The target is a tetracyclin repressor-like C-terminal domain-containing protein from Streptomycetaceae.

Target sequence: MADPDLRRPVEETFAWLTDRLTGLLAEGRANGELDTGLDPASTATALVAVLQGGYVLARAADSVEVYARAMNGALGLLTAHVR

Starting nanobody, numbered sequentially along the chain: QVQLQESGGGLVQAGGSLRLTCALSERISNFFFVGWFRQPPGKEREFVASLNVGPDSTHYTDSVKGRFTISRDNAENTLYLQMNSLKTEDTAVYYCAATNNPFPLGADDFDYWGQGTQVTVSS

A model of the two together, with the target as the first chain:
Amino acid sequence: MADPDLRRPVEETFAWLTDRLTGLLAEGRANGELDTGLDPASTATALVAVLQGGYVLARAADSVEVYARAMNGALGLLTAHVR
Amino acid sequence: QVQLQESGGGLVQAGGSLRLTCALSERISNFFFVGWFRQPPGKEREFVASLNVGPDSTHYTDSVKGRFTISRDNAENTLYLQMNSLKTEDTAVYYCAATNNPFPLGADDFDYWGQGTQVTVSS
Repeated sequence: MADPDLRRPVEETFAWLTDRLTGLLAEGRANGELDTGLDPASTATALVAVLQGGYVLARAADSVEVYARAMNGALGLLTAHVR
Repeated sequence: QVQLQESGGGLVQAGGSLRLTCALSERISNFFFVGWFRQPPGKEREFVASLNVGPDSTHYTDSVKGRFTISRDNAENTLYLQMNSLKTEDTAVYYCAATNNPFPLGADDFDYWGQGTQVTVSS
């Protein structure tokens, strides 16, 4: 059951996560740890989408392992950009 | 196993104050949200207050704004709800809850719950 009182807290968490991930990815690029072809904002948004989708899948399967697999997959895709 | 345990409920007269305590078996930083829900007599469980752990911000249902304050003690793994200016409509079982869901849409999306503590506000 959706609760309207959770809408704004959830929006705030999404924005916070996206901004922090964007910053970390941008630092990794600036430090030479990630290649310059990586777009920090787009990648951060994709990671947050995987986080949300992973939780939905884990709830559907009643399995926390499904959540871990989604995150490990996302990290594996990110590895292609590691220098 | 994550465990939450509430305390501090009781009987209080309207206009009075109570402070609820929730002891968590893990660090609060392990969760995206920690918060308080309540179930009034004959009604469904409803949101009261939350702490968004990442941005360290708080949110309240409209009926408690200005009267209730959620806070935490990270060293003691403890969540609090200070309830001031209590009204008879605040009578409910109060539940502490926590979740690793970054986008909970309602109570059903909170993973961990205490057993609840009764708060009764008499006129």

Every structure and outcome here was computed, and none comes from a binding measurement.

The first step combined P55G in CDR2 with F110G in CDR3, and was predicted to be strongly deleterious. In the starting design, binder P55 rested against target E12 and W16, and binder F110 against target L6. With the glycines, the binder could not be placed reliably. Glycine removes contact surface and loosens the backbone, either of which may have mattered. The starting design remained the reference.

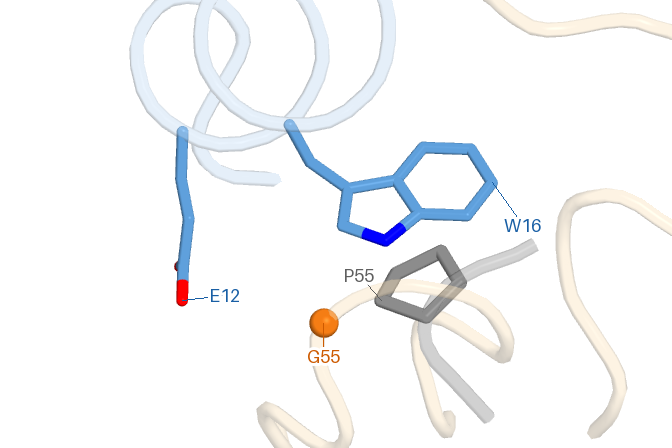
Close-up of P55G, with the old side chain in gray, the new one in orange and target residues E12 and W16 in blue. Dashes in these pictures mark polar contacts in a single prediction; the text goes by what most predictions agree on, which may be fewer bonds.

With N101L and G106A, both in CDR3, the modelled interface improved. Binder N101 had touched target Y55, whereas leucine lay against Q52 as well, plausibly suiting the nonpolar parts of these helix side chains. Binder position 106 only grazed target M1, D3 and L6, before and after. Nearby, binder N100 gained contact with target Y55, although binder N52 lost its hydrogen bond to target E12. Neither change could be credited alone, and both entered the reference.

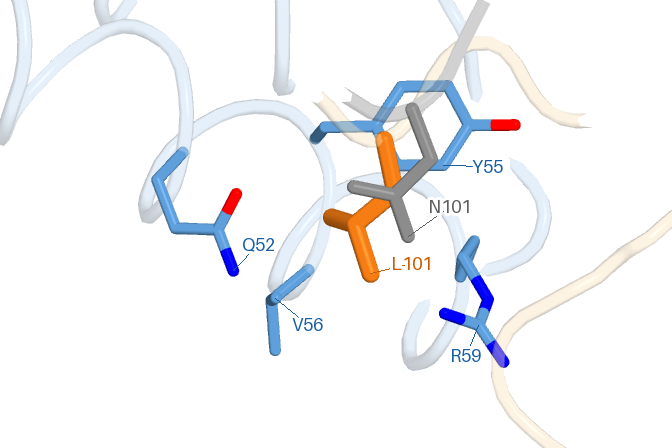
Close-up of N101L with target Q52, Y55, V56 and R59.

F31Y, in CDR1, was predicted to be neutral. Neither ring made lasting contact with the target, so the added hydroxyl apparently had nothing to engage. The reference kept F31.

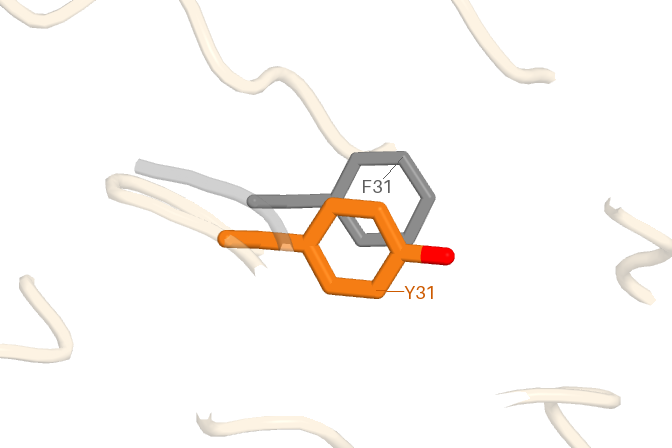
Close-up of F31Y, with no target residue near enough to be drawn.

Next came F103L in CDR3, which was expected to help. The phenylalanine had reached target V10, T13, F14, L17, V48 and Q52, a largely hydrophobic patch spanning helices. Leucine retained V10, F14 and Q52, including the backbone hydrogen bond to Q52, and binder P104 regained contact with target V10. A shorter contact list thus accompanied a better prediction, perhaps because leucine fitted more comfortably than the rigid ring. F103L was carried forward.

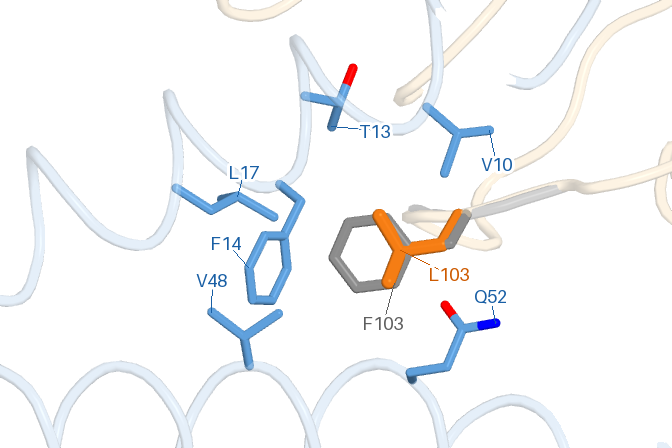
Close-up of F103L with target V10, T13, F14, L17, V48 and Q52.

When P55F in CDR2 was paired with D109S in CDR3, the modelled interface deteriorated sharply. Binder P55 had lain against target E12 and W16, while binder D109 only brushed target R59. The variant had no dependable binding arrangement to inspect. Losing proline's backbone constraint or the negative charge near R59 could have contributed, and the pair was discarded.

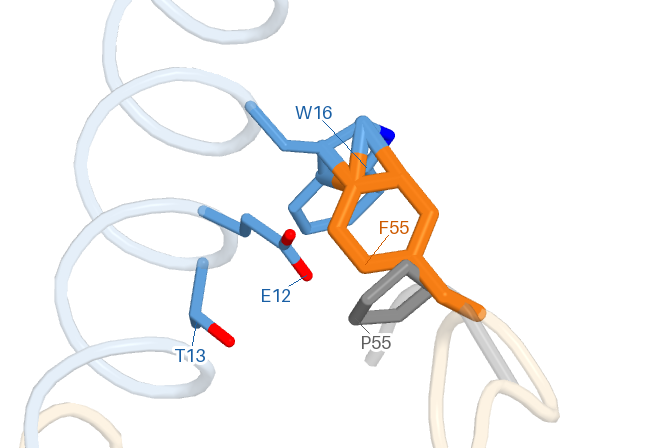
Close-up of P55F with target E12, T13 and W16.

S50A in CDR2 and N100E in CDR3 were together predicted to make little difference. The faint contact between binder S50 and target P9 disappeared, and E100 leaned on target Y55 as the asparagine had. Elsewhere, binder N52 recovered its hydrogen bond to target E12 but lost its packing against P9. Such gains and losses may have cancelled out, and the reference stayed as it was.

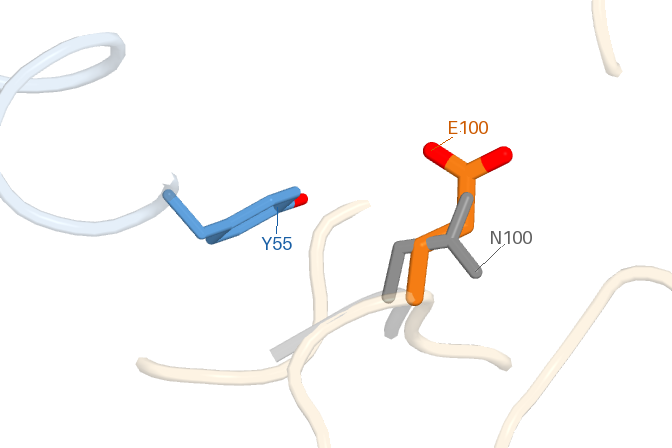
Close-up of N100E with target Y55.

The L103I variant was expected to be a weaker binder. Isoleucine preserved the contacts with target V10 and Q52 and the backbone hydrogen bond, but no longer reached F14. Binder L105 also shifted its contact from target V10 to A2. Since isoleucine branches closer to the backbone than leucine, the result suggested that shape mattered here as well as hydrophobicity. Leucine was retained.

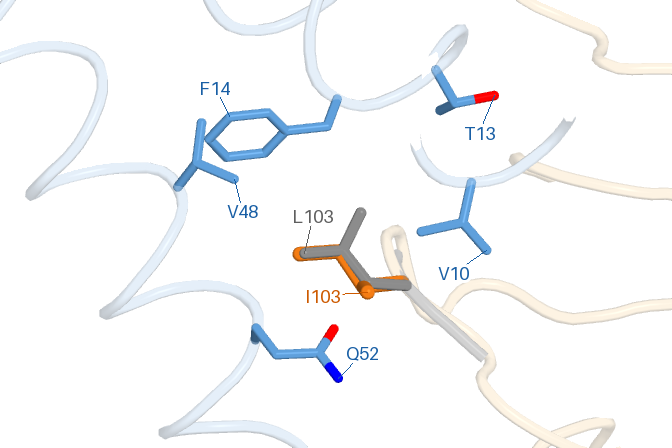
Close-up of L103I with target V10, T13, F14, V48 and Q52.

At the same position, L103K was predicted to be severely deleterious. Where leucine had nestled against target V10, F14 and Q52, lysine left the binder without a trustworthy placement. The likely cause was the cost of putting a charged group into a mostly nonpolar patch. The reference was unchanged.

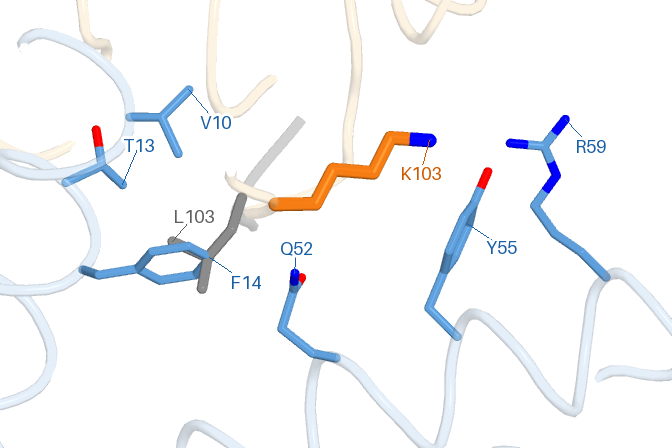
Close-up of L103K with target V10, T13, F14, Q52, Y55 and R59.

The following step, G54P in CDR2 with P104F in CDR3, was expected to hurt badly. Binder G54 had only skimmed target W16, and binder P104 had touched target V10. No convincing complex emerged afterwards. Adding a proline to one loop and removing one from another could have reshaped either, so the cause remained open. Neither change was kept.

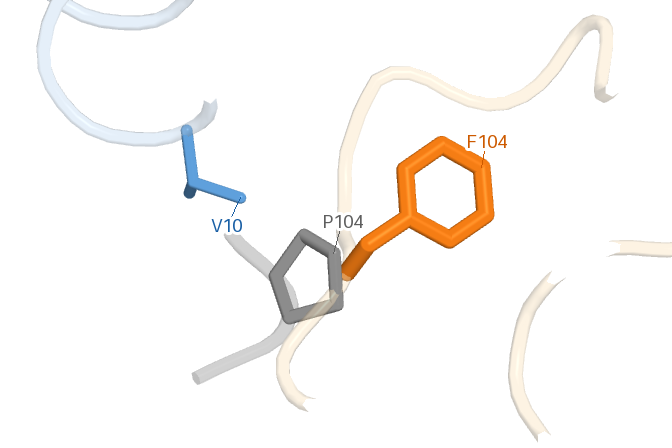
Close-up of P104F with target V10.

With T99A in CDR3, the modelled interface deteriorated. Binder T99 had made only marginal contact with target Y55, and alanine made no steady contact at all. Further along the loop, L101 and L103 lost their packing against target Q52, and P102 traded target L51 for Y55. Threonine may therefore have helped to position the loop, and it stayed in the reference.

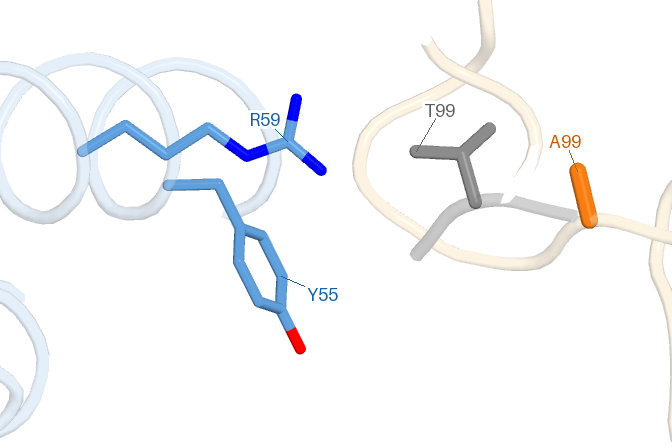
Close-up of T99A with target Y55 and R59.

S57W, in CDR2, was predicted to be deleterious. The serine had formed a hydrogen bond with target E12. Tryptophan instead lay against E12 and W16, while binder P55 lost its own contact with E12. The added surface apparently did not make up for a small, well-placed polar group, and the change was dropped.

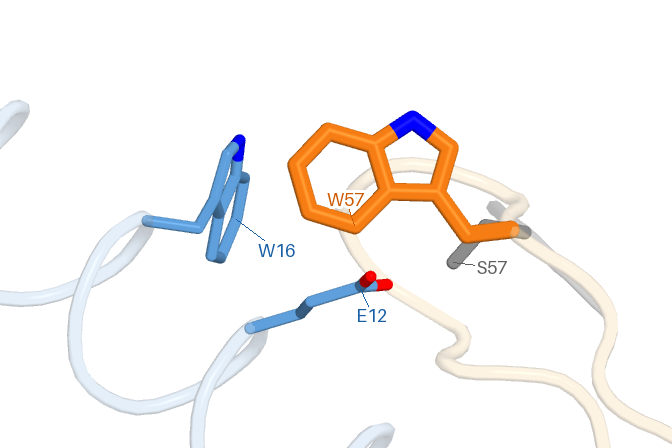
Close-up of S57W with target E12 and W16.

Combining L101E and L103Q in CDR3 gave what was expected to be a much weaker binder. L101 had covered target Q52 and Y55, and L103 had met target V10, F14 and Q52. With both made polar, the binder's position became uncertain. This was consistent with a need for nonpolar side chains here, without showing which change cost more. Both leucines stayed.

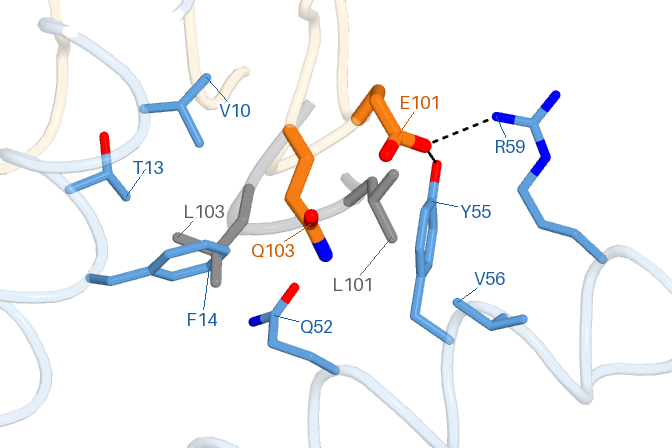
Close-up of L103Q and L101E with target V10, T13, F14, Q52, Y55, V56 and R59.

For L105I in CDR3, the predicted effect was neutral. Isoleucine touched target A2 in place of V10, and binder F33 and P104 also lost contact with V10. The backbone-to-backbone hydrogen bond with target D3 survived, which may explain the tolerance, since that bond does not directly involve the side chain. The reference kept L105.

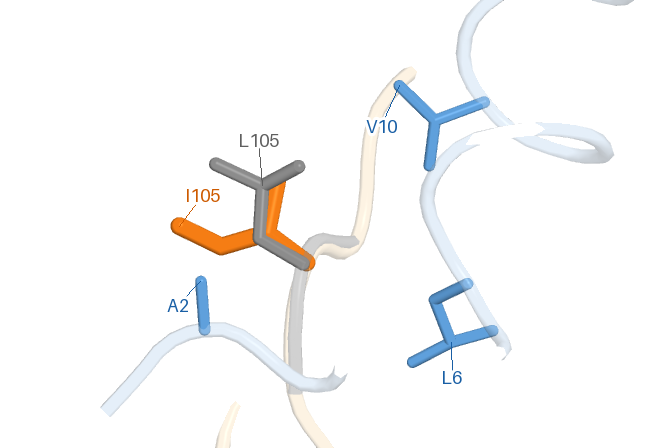
Close-up of L105I with target A2, L6 and V10.

N100P, also in CDR3, was predicted to be beneficial. Proline rested on target Y55, just as asparagine had. Around it, binder L103 gained contact with target T13 and binder D109 gained a backbone hydrogen bond to target R59, while binder P104 lost contact with target V10. Proline may have steadied the loop in a suitable shape, an effect the earlier glutamate would not have offered. This variant became the reference.

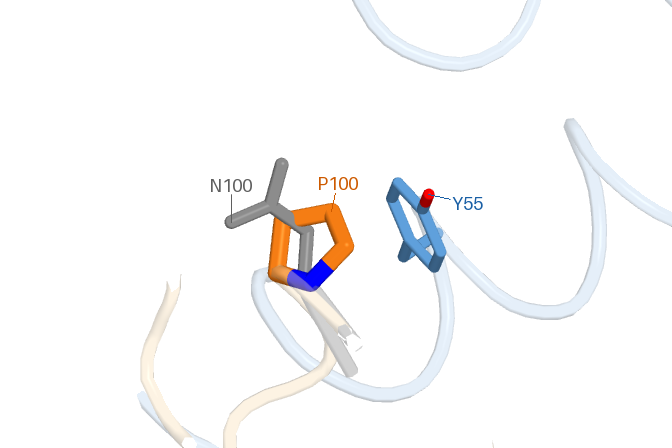
Close-up of N100P with target Y55.

The next change, L101I, was expected to hurt. Leucine had touched target Q52 and Y55, whereas isoleucine touched Y55 and R59. Binder D111 lost both its hydrogen bond and its packing with Y55, and binder L103 lost contact with target T13. The different branching seemed to disturb neighbouring interactions, and L101 was retained.

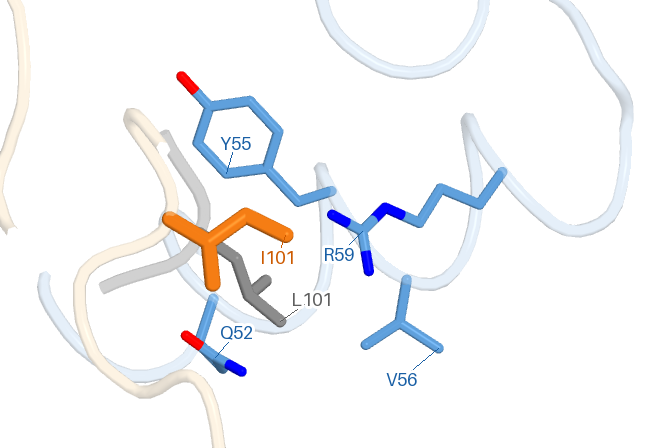
Close-up of L101I with target Q52, Y55, V56 and R59.

With S57A in CDR2 and L101F in CDR3, the modelled interface deteriorated greatly. Alanine could not make the serine's hydrogen bond to target E12 and was left barely within reach of it. Phenylalanine kept the leucine's contacts with target Q52 and Y55 and added V56. The lost bond echoed S57W, but the larger ring could also have been responsible. The pair was set aside.

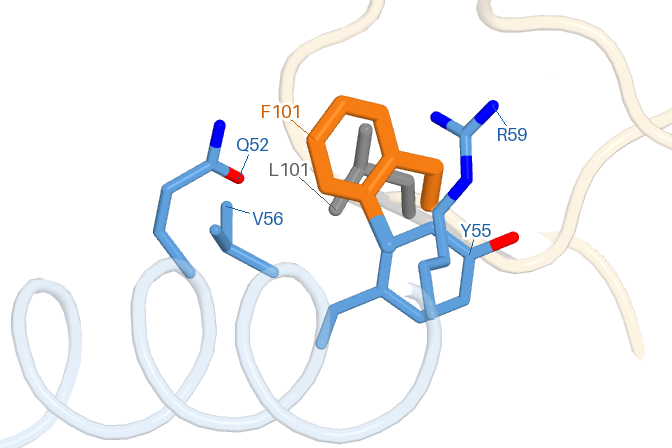
Close-up of L101F with target Q52, Y55, V56 and R59.

P55R in CDR2, made together with D111Q in CDR3, was predicted to be highly deleterious. Arginine maintained the proline's contact with target W16 and added a salt bridge to E12. Glutamine kept the aspartate's hydrogen bond to target Y55, but lost the packing against that ring and the salt bridge to R59. Binder N52 also lost its packing and hydrogen bond with target P9. The new salt bridge apparently could not offset these losses, and the reference stood.

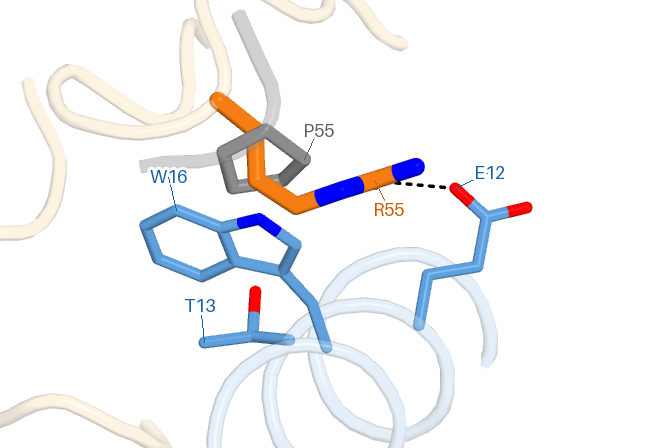
Close-up of P55R with target E12, T13 and W16.

L105I was then tried on the reference containing P100, and was predicted to be neutral. As before, the side chain exchanged target V10 for A2 while the backbone hydrogen bond to target D3 persisted. The change was not adopted.

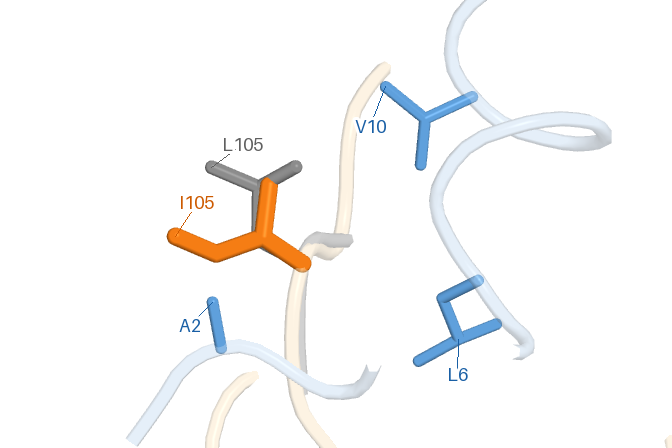
Close-up of L105I with target A2, L6 and V10.

The best design overall carried N100P, N101L, F103L and G106A, all in CDR3. It had a confidently modelled interface and was expected to be a much stronger binder than the starting nanobody.

Final sequence: QVQLQESGGGLVQAGGSLRLTCALSERISNFFFVGWFRQPPGKEREFVASLNVGPDSTHYTDSVKGRFTISRDNAENTLYLQMNSLKTEDTAVYYCAATPLPLPLAADDFDYWGQGTQVTVSS

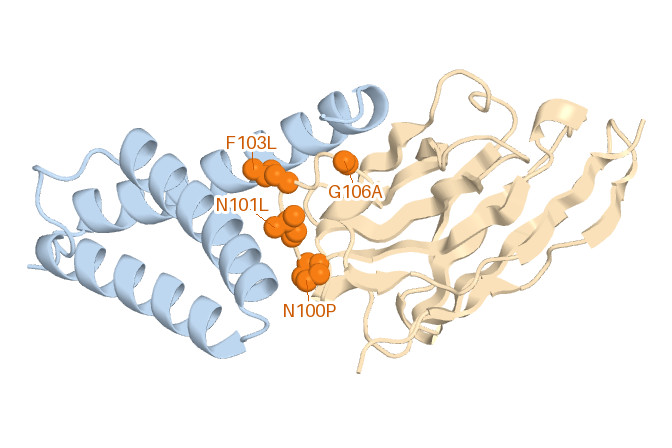
The whole final complex, with the target in pale blue, the binder in pale orange and side chains that differ from the start as orange spheres.

For this target, the predictions favored a CDR3 with nonpolar side chains of the right shape. Leucine was preferred at binder position 103, against target V10, T13, F14 and Q52, and at 101, against target Q52 and Y55. Proline at 100 and threonine at 99 appeared to support that loop. Binder D109 and D111 supplied negative charges to target R59, though neither was changed alone. Position 105 accepted leucine or isoleucine while its backbone bonded to target D3.

In CDR2, the predictions favored small, polar S57, which joined binder H59 in hydrogen bonding to target E12, while binder N52 bonded to target P9 and T13. Binder F32, F33 and framework F47 provided aromatic contacts, and framework T61 bonded to target D5, but these were never varied.

The predictions argued against lysine or phenylalanine at binder position 103, isoleucine at 101 or 103, alanine at 99 and tryptophan at 57. They also suggested caution with binder P55, since every variant that replaced it fared far worse, although always alongside another change. Fit and the preservation of existing polar bonds appeared to matter more than added bulk.